# Minibinder against a *Pseudomonas gingeri* antibiotic biosynthesis monooxygenase

The surface the binder covers is made of a helix, the loop after it and a nearby strand. The helix offers mostly greasy side chains with one acidic residue among them; the strand offers backbone for pairing and a mix of greasy, polar and positively charged side chains. The target is an antibiotic biosynthesis monooxygenase from *Pseudomonas gingeri*, and the chain used may be one domain of it. The binder is a 65-residue minibinder.

Everything here is computed: the structures are predicted, and each mutant is judged by a model's interface score, not by a binding experiment.

Target sequence: MFVTAISVVEVLTLPGHSEEVASNLSRLAHHSRTISGCLDAAVICSFANPLLWILSIFWECETAMQSYFLSAPEEPIADLLTKRLIKSITFKSFIDSLNRPSFCRHSMSAIG

Starting binder sequence: MTKEEKEAEIDRLFEELARLQKLAEENPEDKGEYAAAAVRVAIRLIKLIASAGRPFTIDIDQLIN

The predicted pose of the binder on its target:
């Protein structure tokens, strides 16, 4: 298994709300682990800026990443947007441009 | 949904978000109603844009202010 895509969610947290922000990002990370093709997920805080929280999700293939965002539970996102916990939320995605399987390796090897 | 259909829906949702933000500014006594609608639009944008792998930032003050 190797990483083909990385999803990064960056949250700039309002002071005093880091614990609740981390909890919401952990809910998103937990859900991502249920998606076939999710290799791992991490919720971490920036060393230089303790208000900057990051969710990183590591994907085996691009379709797993697409499936996750289309099926993701809305409640943790809605909580982040409405509960005055954060200043901003940013979504970024990164891909291995040289080796981009459309489907996860398991799907390719299991066809038959 | 095709790539073209997804991009058109993203464009439509950005236009809707801008419309809701303008309505909230023009109608302060109804601001909460427009902010709630803007949040629903923002969640749909997140799902479509992030699934397409595009960078996307939401500034909360602009969304629900």
């Amino acid at each position: 298994m190797f990483v083909t895509a990385i999803s990064v969610v960056e949250v700039l947290t309002l002071p005093g709300h880091s614990e609740e922000v981390a909890s919401n990002l952990s809910r998103l990370a937990h859900h991502s682990r249920t998606i076939s093709g999710c290799l791992d997920a991490a919720v971490i805080c920036s060393f230089a800026n303790p208000l900057l929280w990051i969710l990183s999700i590591f994907w085996e293939c691009e379709t797993a990443m697409q499936s996750y965002f289309l099926s993701a539970p809305e409640e943790p996102i809605a909580d982040l947007l409405t509960k005055r916990l954060i200043k901003s939320i940013t979504f970024k995605s990164f891909i291995d441009s040289l080796n981009r399987p459309s489907f996860c390796r398991h799907s390719m090897s299991a066809i038959g | 949904m095709t790539k073209e259909e997804k991009e058109a829906e993203i464009d439509r949702l950005f236009e809707e978000l801008a419309r809701l933000q303008k309505l909230a500014e023009e109608n302060p006594e109804d601001k909460g109603e427009y902010a709630a609608a803007a949040v629903r639009v923002a969640i749909r944008l997140i799902k479509l844009i992030a699934s397409a792998g595009r960078p996307f930032t939401i500034d909360i003050d602009q969304l629900i202010n």

In the starting design, binder helix 2 lies against the target helix. V39, I43, I46 and A50 supply small or greasy contacts, and K47 forms a salt bridge with the target's E74. Binder residues F56, I58 and I60 pair backbone to backbone with the target's F91, I89 and K87. I58, I60 and L63 also rest against the target's L81. Each mutant below is compared with the current lead, which at first is this design.

1. The first mutant carries I43L+A52L and is more likely to bind than the starting design, by the model. Both positions are in binder helix 2. I43 touches the target's E74 and A78; L43 keeps those contacts and adds I77 and L81. Leucine is no larger than isoleucine, so its different shape probably gives the wider reach. Residue 52 has no steady target contact before or after, so its share is unclear. Both replacements are carried forward.

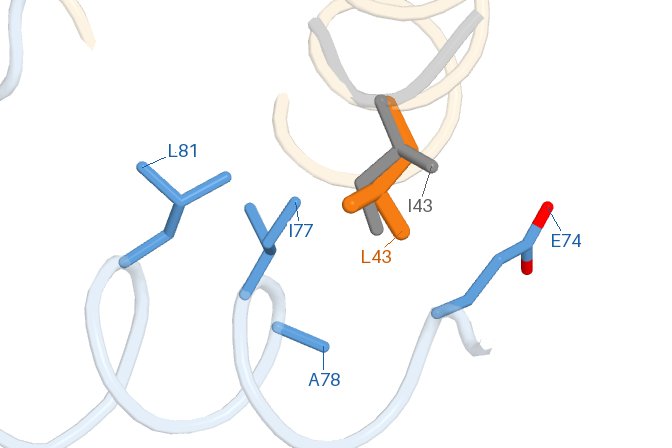
Close-up of I43L with target residues E74, I77, A78 and L81; the old side chain is gray, the new one orange and the target blue. These views use one predicted model apiece and draw its polar contacts as dashes; some don't hold up in repeat predictions, and the text doesn't count them.

2. F56A+I60M makes a mutant that is far less likely to bind, by the model. A56, in the binder strand, still pairs through its backbone with the target's F91, and M60, in the loop after it, keeps all of I60's contacts with L81, I86 and K87. The recorded losses are elsewhere: L43 leaves E74 and L63 leaves L81. These contacts do not explain so large a drop, and the two replacements cannot be separated. The lead is unchanged.

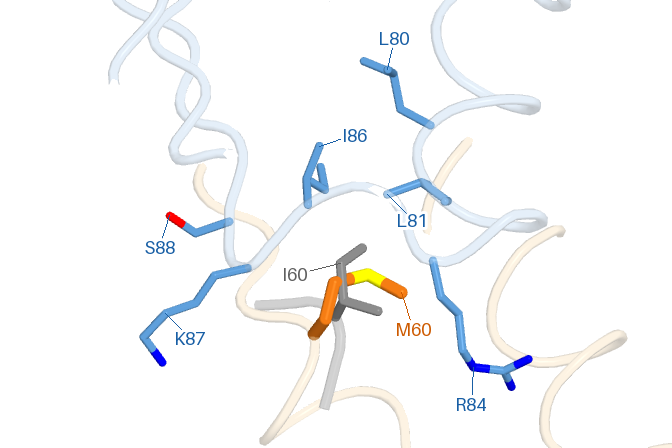
Close-up of I60M with target residues L80, L81, R84, I86, K87 and S88.

3. With K6R+I58K, the mutant is far less likely to bind, by the model. K6, in binder helix 1, has no steady target contact in the lead. I58, in the binder strand, lies against the target's L81 and I89 and pairs with I89's backbone. The model cannot place either new residue reliably. A likely reason is that K58 brings a positive charge to a greasy spot. The lead is unchanged.

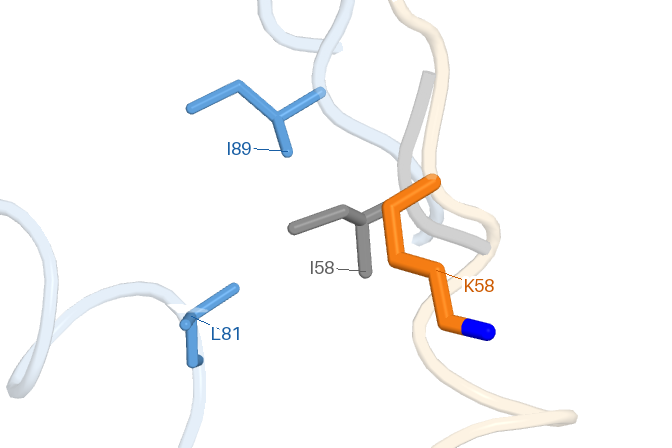
Close-up of I58K with target residues L81 and I89.

4. The mutant with L43V+G53T is, by the model, far less likely to bind. In helix 2, V43 keeps the target's E74 and A78 but loses I77 and L81, plausibly because valine is smaller. T53, in the binder loop, gains contact with the target's M65, Q66 and S93, where G53 only grazes S93. Meanwhile I58 loses its side-chain contacts with L81 and I89. The two effects are not separated, and the lead stays.

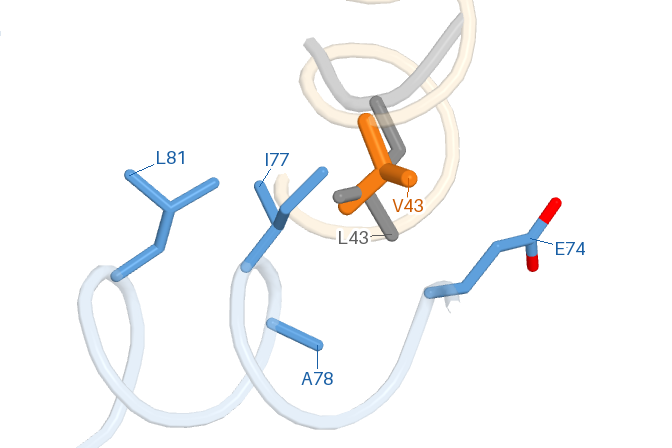
Close-up of L43V with target residues E74, I77, A78 and L81.

5. L43I+I58L gives a mutant that the model rates less likely to bind. I43 loses the target's I77 and L81, as in the starting design. L58 keeps L81 and the backbone pairing with I89 but no longer rests its side chain on I89. Binder residue L63 also leaves L81. Both replacements preserve size and greasiness, so side-chain shape seems to matter here. The lead is unchanged.

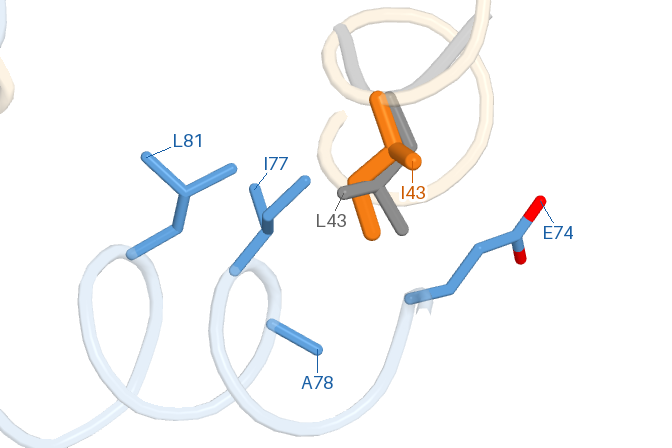
Close-up of L43I with target residues E74, I77, A78 and L81.

6. Combining K47H+I64F leaves the mutant far less likely to bind, by the model. K47, in helix 2, forms a salt bridge with the target's E74; H47 only grazes F69, L70, A72 and E74. Histidine is mostly uncharged at neutral pH, which probably weakens the match to this acid. F64, in the last binder loop, touches L81 and R84 as lightly as I64 does, while L63 loses L81. The lead stays.

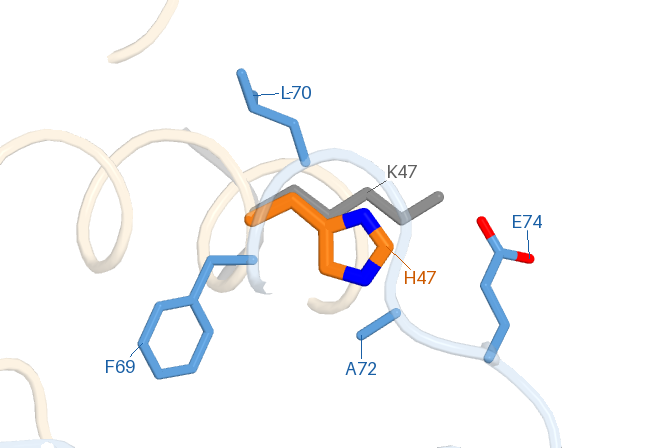
Close-up of K47H with target residues F69, L70, A72 and E74.

7. By the model, the mutant bearing K6P+L43F is far less likely to bind. F43 keeps the target's E74 and I77 but loses A78 and L81. Nearby, K47 loses its salt bridge with E74, and I58 loses I89. Phenylalanine's bulk may be what disturbs this patch. P6 touches nothing on the target, but proline suits helices poorly, so it may share the blame. The lead is unchanged.

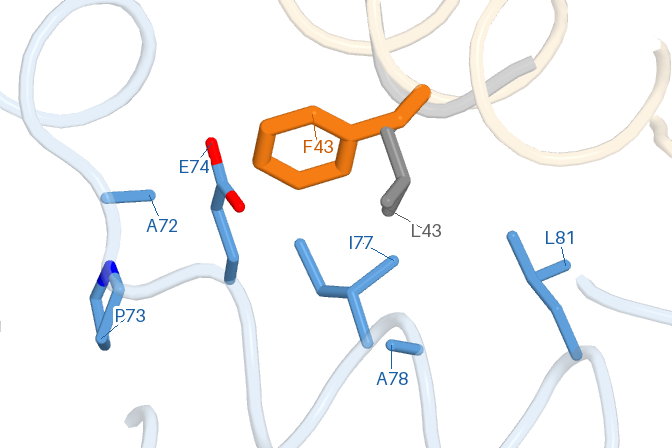
Close-up of L43F with target residues A72, P73, E74, I77, A78 and L81.

8. The K47M+T57Q mutant is less likely to bind, by the model. M47 gives up the salt bridge with the target's E74 and settles against A72 instead; having no charge, methionine cannot replace that attraction. In the binder strand, Q57 keeps T57's hydrogen bond and side-chain contact with T90. I58 also loses I89. The loss at K47 is the likelier cause, though it is not isolated. The lead stays.

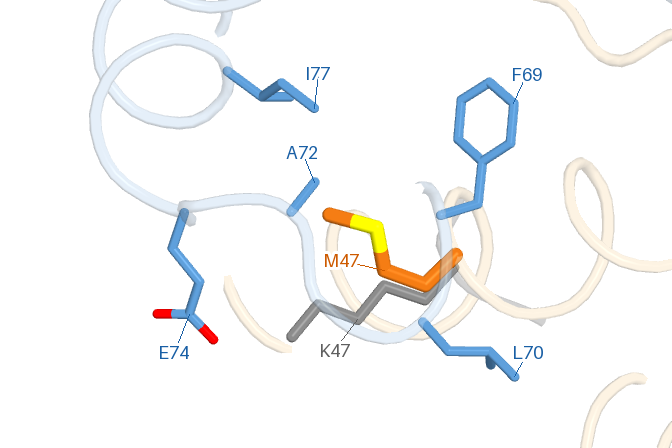
Close-up of K47M with target residues F69, L70, A72, E74 and I77.

9. A50V+F56E+I60M produces a mutant far less likely to bind, by the model. In the lead, A50 touches the target's F69, while F56 and I60 pair with the backbones of F91 and K87. None of the three new residues is placed reliably, so no contact can be compared. The negative charge of E56 in place of an aromatic ring is one plausible cause among three replacements. The lead is unchanged.

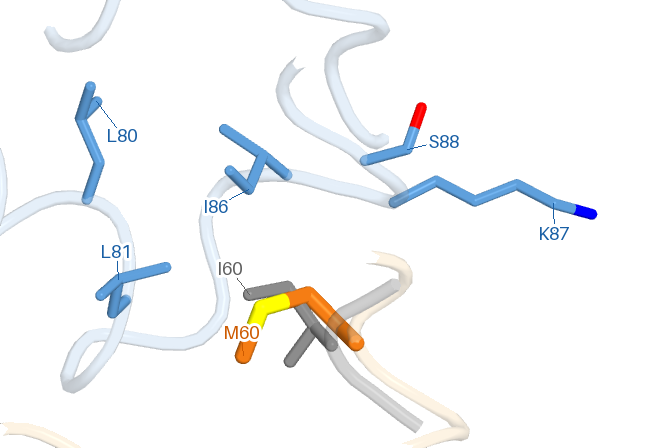
Close-up of I60M with target residues L80, L81, I86, K87 and S88.

10. For I46N+L63M, the model finds the mutant far less likely to bind. I46, in helix 2, touches the target's I77 and F91; N46 touches F69 instead. M63, in the last loop, has no steady contact where L63 meets L81. The whole binder shifts, L43 loses A78 and L81, and I60 loses its side-chain contact with K87. Polar asparagine probably suits this greasy spot poorly. The lead stays.

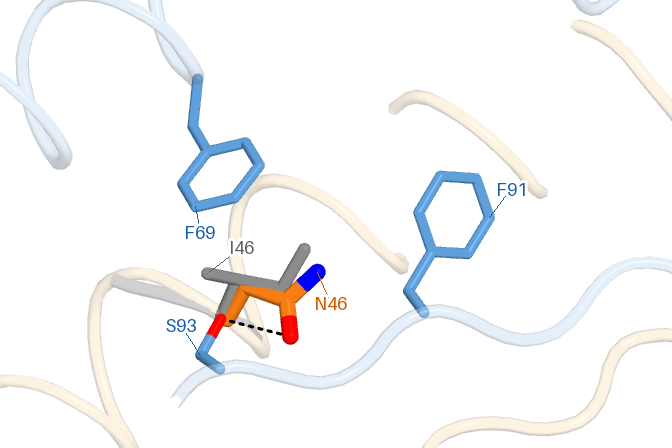
Close-up of I46N, with the old binder laid onto the new pose, and target residues F69, F91 and S93.

11. L43V+S51T yields a mutant far less likely to bind, by the model. V43 again holds the target's E74 and A78 but not I77 or L81, which fits its smaller size. T51, near the end of helix 2, keeps S51's contact with L70. V39 gains A78, and I58 loses I89. The lead is unchanged.

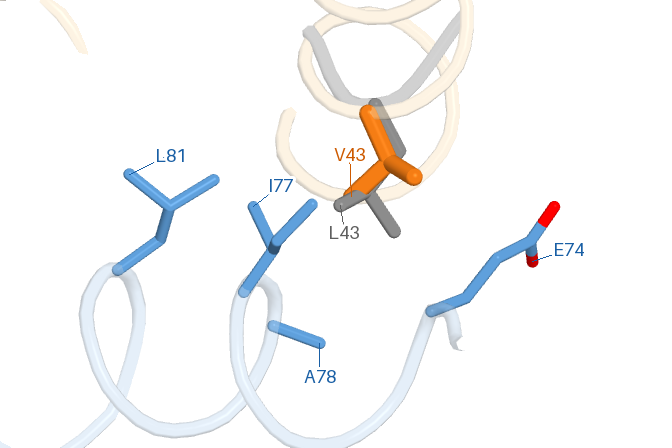
Close-up of L43V with target residues E74, I77, A78 and L81.

12. K6Y+K47V is a mutant the model considers less likely to bind. V47 loses both the contact and the salt bridge with the target's E74 and rests on L70 instead. The lost charge is the probable reason. Y6, in helix 1, only grazes L70, which is little compensation. The lead stays.

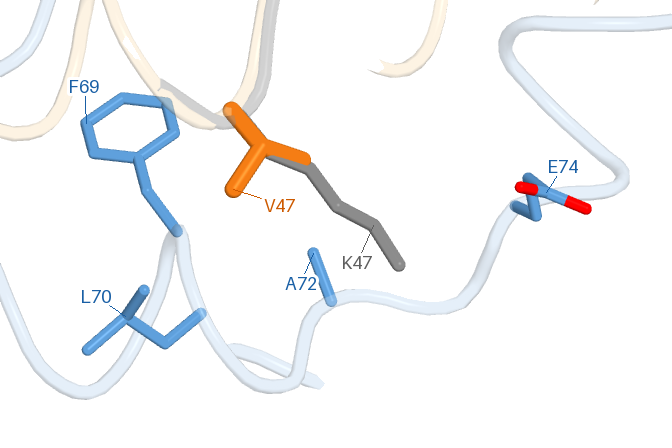
Close-up of K47V with target residues F69, L70, A72 and E74.

13. The mutant combining V39F+F56L+N65Y is far less likely to bind, by the model. F39 keeps V39's contacts with the target's L81 and T82, L56 keeps the backbone pairing with F91, and Y65 gains a firmer contact with R84. Other parts suffer: K47 moves from E74 to L70, I58 loses I89 and L63 loses L81. The contacts do not show which replacement causes this. The lead is unchanged.

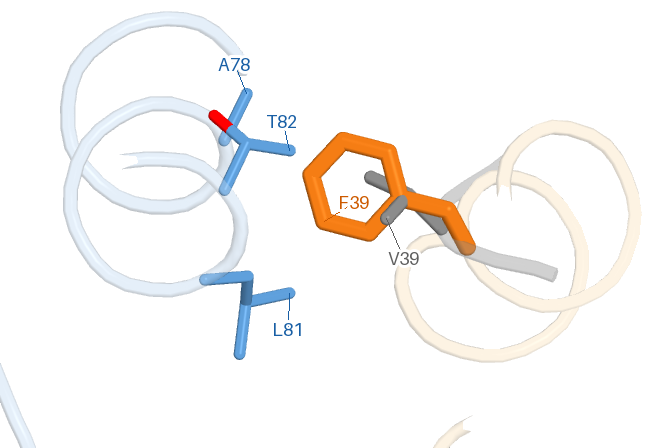
Close-up of V39F with target residues A78, L81 and T82.

14. K47W+F56S leaves a mutant far less likely to bind, by the model. Neither new residue is placed reliably. Tryptophan cannot supply the charge with which K47 meets the target's E74, and serine removes the aromatic ring at 56; either could contribute. The lead stays.

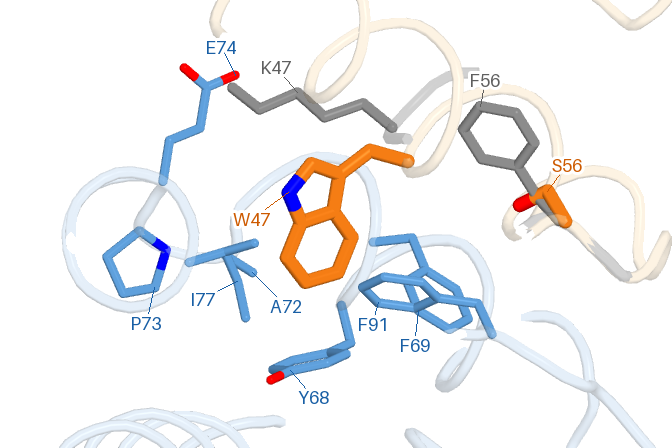
Close-up of K47W and F56S with target residues Y68, F69, A72, P73, E74, I77 and F91.

15. With A50Q+D59N, the mutant is more likely to bind, by the model. A50, in helix 2, touches only the target's F69; Q50 touches both F69 and F91, probably because it is longer. N59, in the binder strand, grazes K87 and S88 just as D59 does, so its share is unclear. The gain comes despite L43 losing L81 and I58 losing I89. Both replacements join I43L and A52L in the new lead.

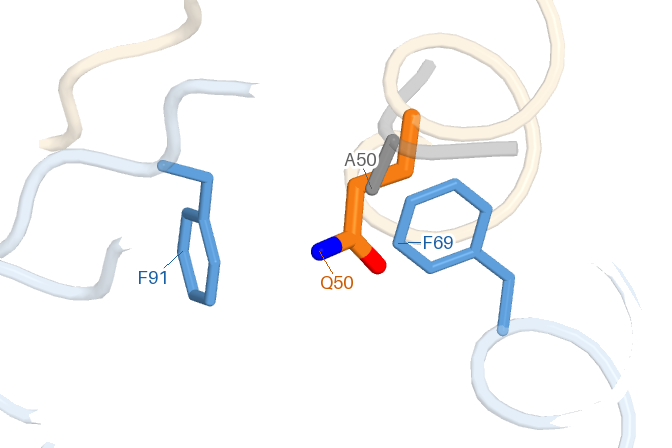
Close-up of A50Q with target residues F69 and F91.

16. I46F+P55E makes the mutant far less likely to bind, by the model. F46 still rests on the target's F91, and E55, in the binder loop, gains contact with T90 and K92. Q50 even gains a hydrogen bond to S93, while S51's backbone loses one to Q66. That single loss hardly explains the size of the drop; phenylalanine's bulk may matter. The lead is unchanged.

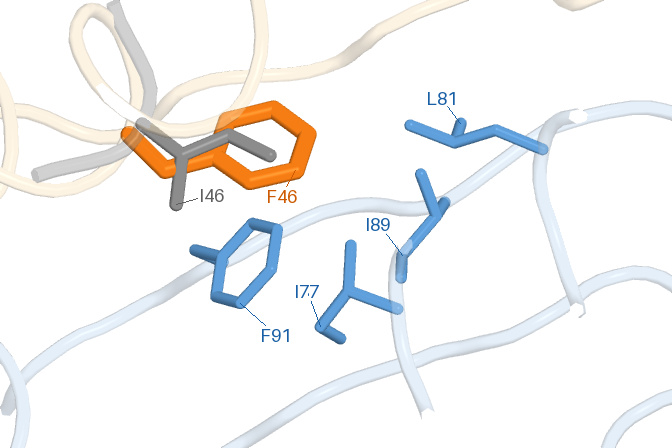
Close-up of I46F with target residues I77, L81, I89 and F91.

17. By the model, L43F+R54K gives a mutant far less likely to bind. F43 keeps the target's E74 and I77 but loses A78, again perhaps because the ring is too bulky. K54, in the loop, grazes F91 as R54 does, and I58 regains I89 without rescuing the result. The lead stays.

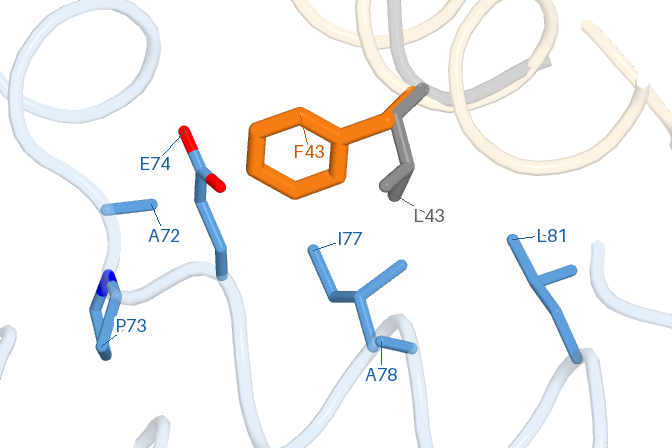
Close-up of L43F with target residues A72, P73, E74, I77, A78 and L81.

18. P55N+F56Y+I64P gives a mutant that is more likely to bind, by the model. N55 gains contact with the target's K92, and Y56 keeps the backbone pairing with F91. The backbones of P64 and I60 each gain a hydrogen bond to R84, and I60 also touches its side chain. I58 regains I89, while V39 loses T82. The added contacts fit the gain but do not rank the three replacements. All three are carried forward.

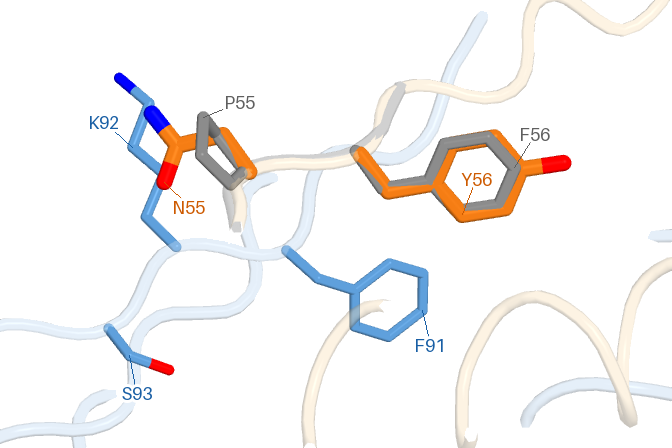
Close-up of F56Y and P55N with target residues F91, K92 and S93.

19. A42G+I46L+K47L results in a mutant far less likely to bind, by the model. K47's side chain hydrogen-bonds to the target's L70 backbone and touches E74; L47 loses both and rests on F69. L46 keeps F91, and G42 loses a light touch on L81. Q50 gains hydrogen bonds to S93 and the backbone of K92, but these do not compensate. Losing the lysine's charge is a likely part of the cause. The lead stays.

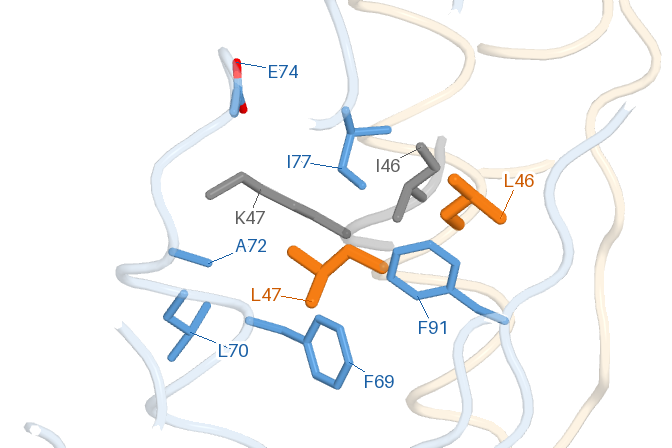
Close-up of K47L and I46L with target residues F69, L70, A72, E74, I77 and F91.

The best design overall is therefore the mutant from paragraph 18, with I43L, A50Q, A52L, P55N, F56Y, D59N and I64P. By the model, it is far more likely to bind than the starting design.

Final binder sequence: MTKEEKEAEIDRLFEELARLQKLAEENPEDKGEYAAAAVRVALRLIKLIQSLGRNYTINIDQLPN

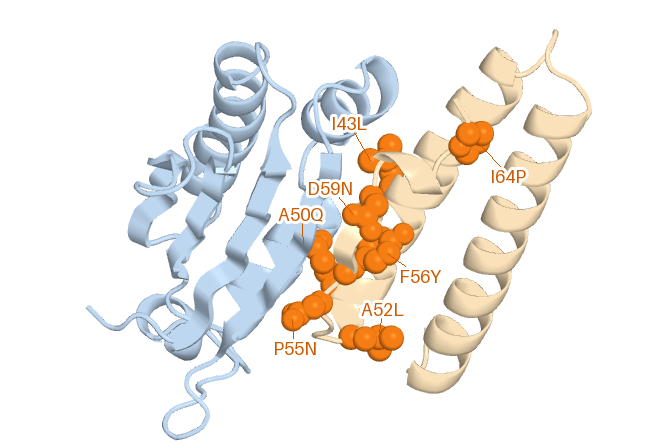
The whole final complex, with the target pale blue, the binder pale orange and the side chains that differ from the start as orange spheres.

## What this target wants from a binder

The predictions favor a greasy helix face with one positive charge. Position 43 prefers leucine against E74, I77 and A78: isoleucine, valine and phenylalanine all fare worse there. Position 47 favors lysine beside E74; histidine, methionine, valine, tryptophan and leucine all lose. Position 46 favors isoleucine near F91, and position 50 can use a longer polar side chain, glutamine, between F69 and F91.

In the strand, position 58 favors isoleucine against L81 and I89, and a charge there looks risky. Position 56 seems to want an aromatic residue, phenylalanine or tyrosine, though its side chain shows no target contact that explains why. Isoleucine at 60 is safer than methionine. Asparagine at 55 and proline at 64 appear only in a successful combination, so their separate value is open.

Nearly all these lessons come from replacements made together, so they are leanings, not proofs. The predictions advise against removing the lysine at 47, changing the size or shape of the leucine at 43, or judging a mutant by its gained contacts alone.